# Minibinder variants against a Lactococcus NAD(P)-binding domain-containing protein

Target sequence: MKKIAVIAASGKAGSLIAQKAFGRGHEVTAIVRNKARLKVEVTTILEKDIFELTSEDLAGFDAIVLAHRAPAGHEEDYSKVAHVMIKLLENIDSRLIVVGGASSLYLDESHEKLLLDVTPTDLPYYPTLLEMAKASLIYEASKLNVTFFSPAEFFDPEGAQTNNYTITGDVLEHNKAGKSRISYADYAEAVLNMIEDGSHQHEHIGIYEN

Starting binder: GAEEILEEFRRRSQEAIESGDELELVQVMARALQALRSFPEEEYHRNAKIFNAEYEGFVEFYRRLQ

Modelled complex:
């Protein structure tokens, strides 16, 4: 049994992770701005905005999962939250798992270019991709025990749980069919597996469905 | 050493600010952290903390120009 905090647990990824953790018999604290929006069962609800959290709120967990998503027009919140988490956790030994983005993955082992570097800058969601890549570098520069967990290029909220995926390092990879995709369900499964087995601490990792 | 990496980071960051190229700022930070990875873990983190603080300052300055 683990003690797990899920920040932004009312979002789609966060609620799947919280639900899986609770269903596996872990002690789950859901940290949400509005508890009425939480639609999954957990052990404890902490109703606080992420910017109101204190180090005491986050003490005593085996793992903390950050599933925060910045709203459109407020993409700089990804960087602000990264600095907040580094400050809050600087004297806490809990591992942090950040639900990241694929734009932060490198295109190959040379580490010369990110996926962001080849992404059209006129896409409406480009500011999100940019700010998620910034956040990944802020975490990488910290001493925090963080797993920055980039999903695949296509992060499918409605896909089935297959249990058939590969965890990668910080380089974008594709399956034999040439696809970089992962369902939210498989992603959440991978999160719980690494909390339980302690793998991938202090790493920037990716994932794809085989 | 680290001082040379820091000076290059500052130079490239200033150039990116002058051109208004926010993507270049991300690339400059990524390259600086890659260069710092050649140092022992404790030295890496000490220098990366300095870089992270300076990067935040450059990003904030850029946002004020918008």

All structures and changes in binding described here are computational predictions, unconfirmed by measurement.

## Helices 2 and 3 around target Leu137 and Ala141

L33I in the binder is expected to lower affinity relative to the starting design, which serves as the first template. Leu33, on helix 2, rests against target Leu137, Glu140 and Ala141, while the variant cannot be placed reliably on the target. Isoleucine is similarly hydrophobic but branches nearer the backbone, so shape is the likely problem.

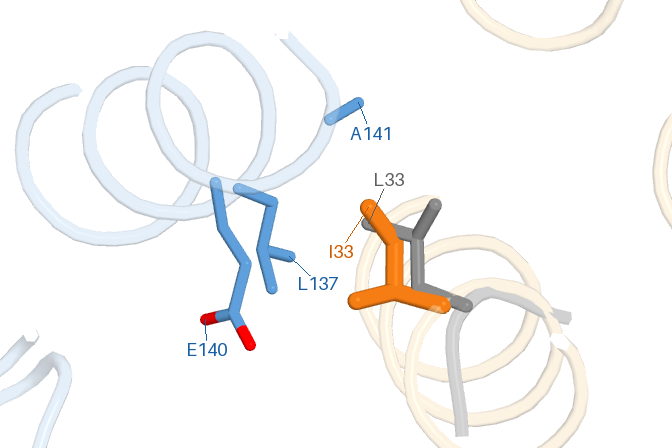
L33I beside target Leu137, Glu140 and Ala141, with the old side chain gray, the new one orange and target residues blue. Dashes in these pictures mark polar contacts in a single prediction; some don't hold up in repeat predictions, and the text doesn't count them.

Incorporating A30M, A48F and N52Y is predicted to reduce affinity sharply. In the template, Ala30 touches target Leu137, Ala48 touches target Ala141, and Asn52 hydrogen-bonds to the backbone of target Ile138. No dependable complex emerges for the variant. Larger side chains may crowd this close approach, but none can be blamed individually.

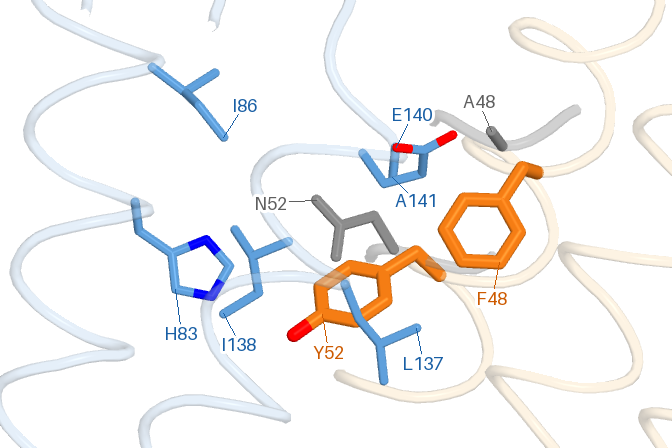
N52Y and A48F near target His83, Leu137, Ile138 and Ala141.

The L33H variant, set against the template, is modelled as a much weaker binder. Its position on the target is uncertain, but a polar ring probably replaces leucine poorly beside target Leu137 and Ala141. The template keeps Leu33.

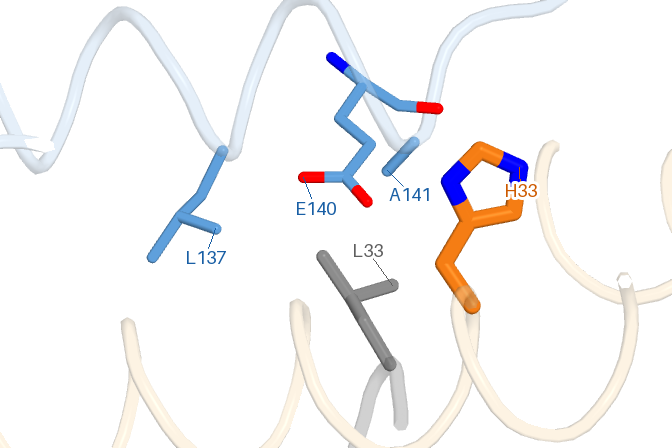
L33H with target Leu137, Glu140 and Ala141.

M29F in binder helix 2 is expected to raise affinity. Both side chains lie against target Leu137, and the rigid ring may cover it better than flexible methionine, even though binder Val26 loses touch with target Leu130. Phe29 joins the template.

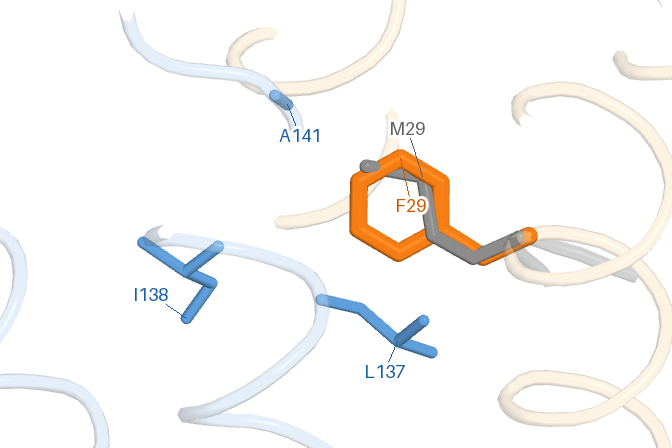
M29F with target Leu137, Ile138 and Ala141.

## The flanks at target Lys143 and Lys134

Incorporating H45Y in helix 3 is predicted to boost affinity greatly. Binder His45 hydrogen-bonds to the backbone of target Ser142 and leans on target Lys143. Tyrosine lies against both and hydrogen-bonds to target His202, suggesting that its longer reach suits these loops. Elsewhere, binder Glu22 gains packing against target Lys134, and binder Gln34 trades packing against target His111 for a bond to its backbone. Tyr45 is carried forward.

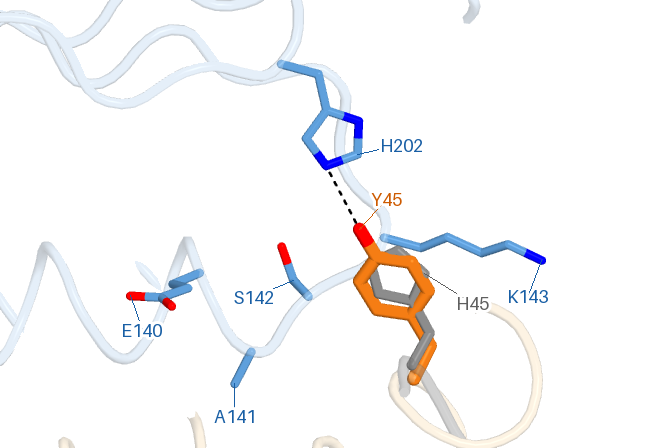
H45Y with target Ser142, Lys143 and His202.

The E22L variant is a weaker predicted binder than the template. Glu22, on helix 2, touches target Leu130 and forms a salt bridge with target Lys134, despite the like charge of target Glu131 nearby. Leucine keeps only the Leu130 contact. Binder Glu56 takes up a bridge to the lysine, apparently without making up the loss, so Glu22 stays.

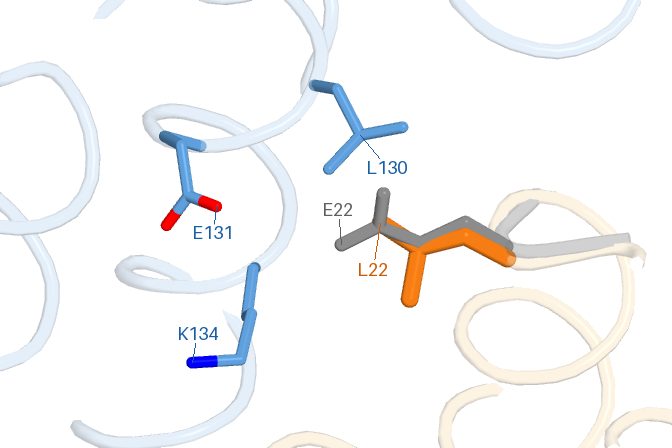
E22L with target Leu130, Glu131 and Lys134.

Y55F in binder helix 3 is expected to raise affinity substantially. Either ring sits against target Lys134, so the contacts do not explain the gain. One possibility is that the tyrosine hydroxyl is partly buried without a partner, making its removal favorable. Phe55 enters the template.

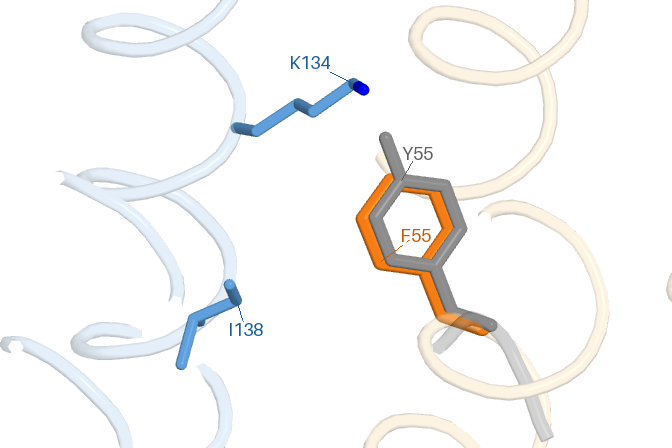
Y55F with target Lys134 and Ile138.

## The helical surface around target Ile138

Incorporating F29Y is predicted to reduce affinity sharply. The ring still meets target Leu137, but binder Asn52 loses its hydrogen bond and packing with target Ile138. The added hydroxyl may be unwelcome in this nonpolar patch, outweighing gains such as a salt bridge from binder Arg37 to target Glu140. Phe29 is retained.

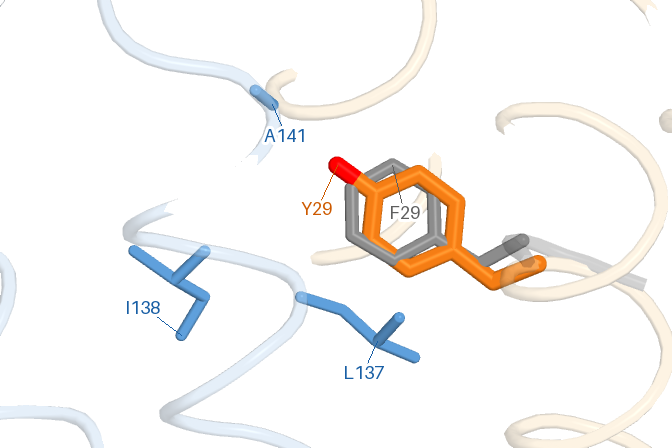
F29Y with target Leu137, Ile138 and Ala141.

The N52S variant is modelled to bind about as well as the template. Asn52, on helix 3, bonds to the backbone of target Ile138 and nestles against that residue and Ala141, whereas serine only grazes this surface. Those contacts may be dispensable, or offset by a new hydrogen bond from binder Glu56 to target His83. The template is unchanged.

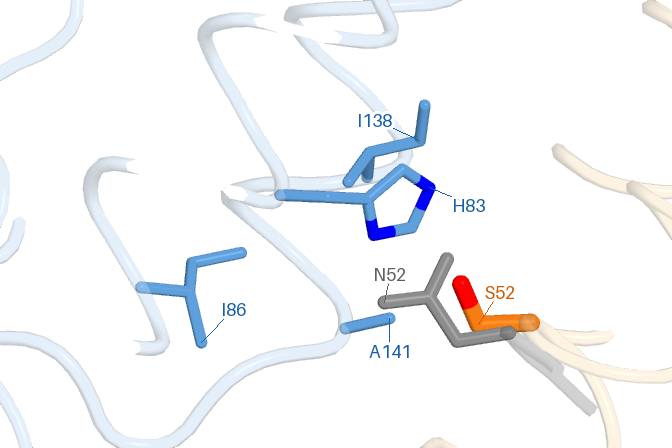
N52S with target His83, Ile86, Ile138 and Ala141.

F55N in the binder is expected to lower affinity. Phe55 lies along target Lys134, but asparagine finds no lasting partner, and binder Glu22 loses its salt bridge to that lysine. Although binder Phe29 gains contact with target Ile138 and Ala141, the mutation is not kept. Together with Y55F, this suggests that position 55 prefers a wholly nonpolar ring.

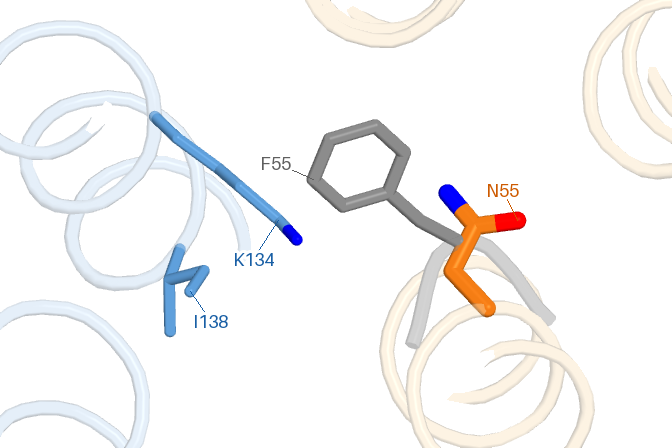
F55N with target Lys134 and Ile138.

## Helix 2 along target His111 to Asp117

Incorporating Q27D is predicted to reduce affinity severely. Binder Gln27 touches and hydrogen-bonds to target Asp117, while the variant has no trustworthy bound model. Aspartate is shorter, cannot donate that bond and probably repels the target's carboxylate. Gln27 stays.

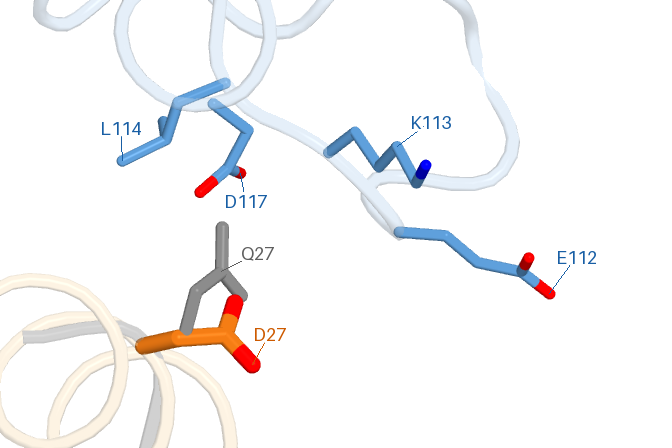
Q27D, overlaid on the template's pose, with target Glu112, Lys113, Leu114 and Asp117.

The L23V variant is roughly equivalent to the template in predicted binding. Binder Leu23 touches target Leu116 and Asp117, while valine touches target Leu116 and Tyr126. Binder Gln27 also shifts its hydrogen bond from target Asp117 to the backbone of target Glu112. Either aliphatic side chain seems adequate, and Leu23 remains.

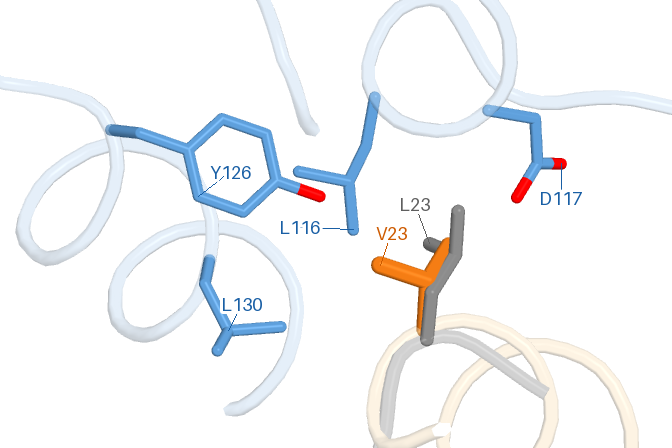
L23V with target Leu116, Asp117, Tyr126 and Leu130.

Q27W, Y44N and Y45D together are expected to lower affinity greatly. In the template, these positions hydrogen-bond to target Asp117, the Glu140 backbone and His202, respectively. The variant cannot be positioned with confidence and is set aside. Disturbing both ends of the interface is a plausible cause, though the individual effects cannot be separated.

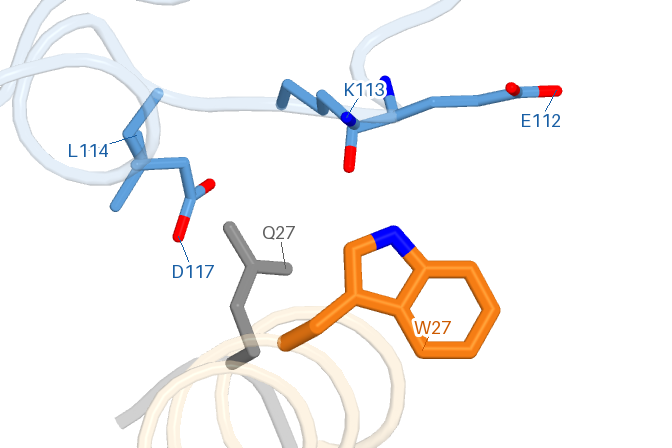
Q27W, overlaid on the template's pose, with target Glu112, Lys113, Leu114 and Asp117.

Incorporating A30R, N52S and E56R is predicted to boost affinity. Binder Ala30 reaches only target Leu137, whereas arginine also lies against target Tyr106 and Leu114 and hydrogen-bonds to the backbone of target His111 and Glu112. Binder Ser52 gives up asparagine's hold on target Ile138, and binder Arg56 touches target His83 as glutamate does. Since N52S alone is about neutral, the reach of Arg30 is an attractive explanation, but no variant isolates it. All three mutations enter the template.

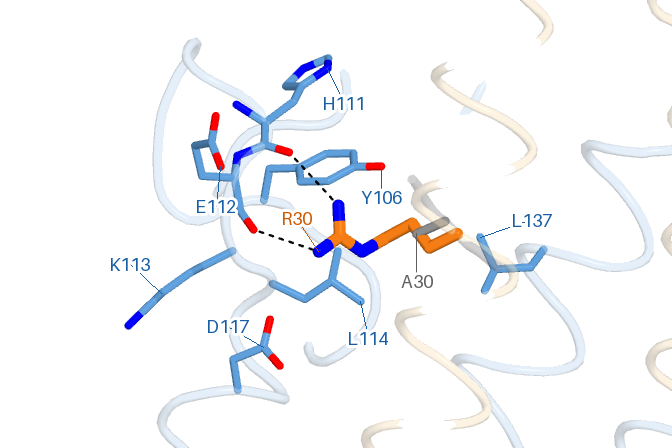
A30R with target Tyr106, His111, Glu112, Leu114 and Leu137.

## The rim of helix 3 and the face of helix 2

The E42A variant is computed to bind about as well as the template. Neither glutamate nor alanine at this helix 3 position makes sustained contact with the target, which probably explains the indifference. Glu42 is left in place.

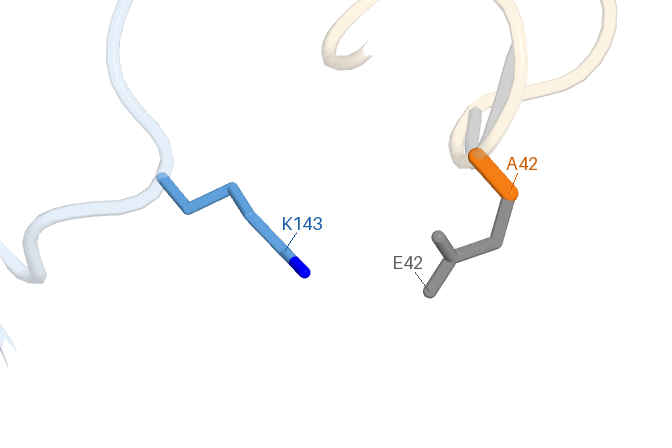
E42A with target Lys143.

V26Q in binder helix 2 is expected to lower affinity sharply. Val26 sits against target Leu130 and Lys134, and the variant yields no reliable bound arrangement. A longer, polar side chain probably fits badly between the leucine and the lysine's hydrocarbon stem. The template keeps Val26.

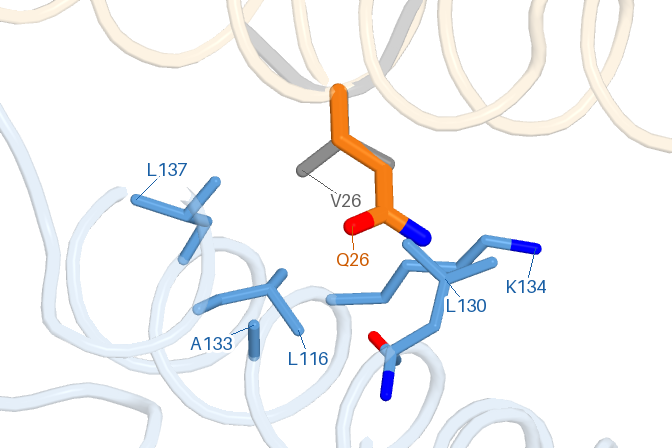
V26Q, overlaid on the template's pose, with target Leu116, Leu130, Lys134 and Leu137.

Incorporating Q34R is not predicted to alter affinity appreciably. Binder Gln34 hydrogen-bonds to target Tyr106 and the backbone of target His111. Arginine keeps only the backbone bond, suggesting that the link to Tyr106 is not essential. Gln34 remains.

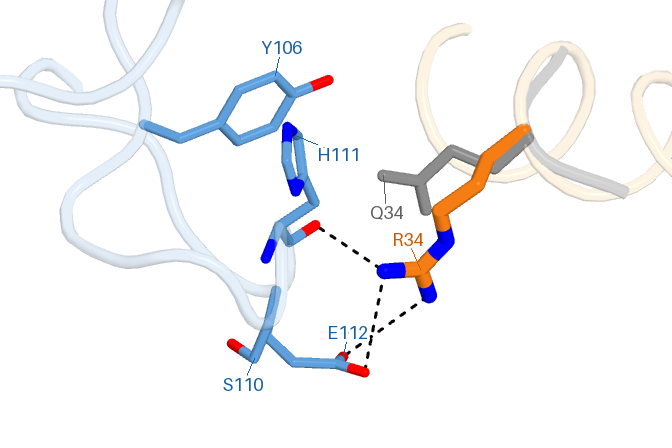
Q34R with target Tyr106, Ser110, His111 and Glu112.

## The whole interface

The best design overall carries M29F, A30R, H45Y, N52S, Y55F and E56R. It is predicted to bind far more strongly than the starting design, and its interface is modelled with confidence.

Final binder: GAEEILEEFRRRSQEAIESGDELELVQVFRRALQALRSFPEEEYYRNAKIFSAEFRGFVEFYRRLQ

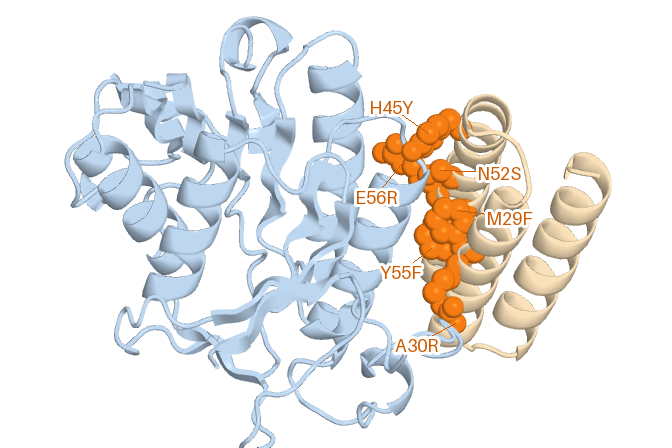
The final complex, with the target pale blue, the binder pale orange and side chains that differ from the start as orange spheres.

The predictions favor a closely fitted nonpolar core against the target helix that runs through Leu130, Lys134, Leu137 and Ala141. On the binder, that means compact Val26, leucine in preference to isoleucine at 33, and phenylalanine at 29 and 55. Polar groups are best avoided at all four positions, even a tyrosine hydroxyl at 29 or 55.

Around this core, the models favor polar side chains with specific partners: binder Glu22 for target Lys134, binder Gln27 for target Asp117, and binder Tyr45 for target His202. Binder Arg30, which reaches the backbone of target His111 and Glu112, is favored in combination with Ser52 and Arg56. Binder positions 23, 34, 42 and 52 each tolerate the single mutation tested and appear to offer some freedom. The predictions argue against aspartate at 27, against adding bulk at 30, 48 and 52 together, and against replacing the hydrogen-bonding side chains at 27, 44 and 45 all at once.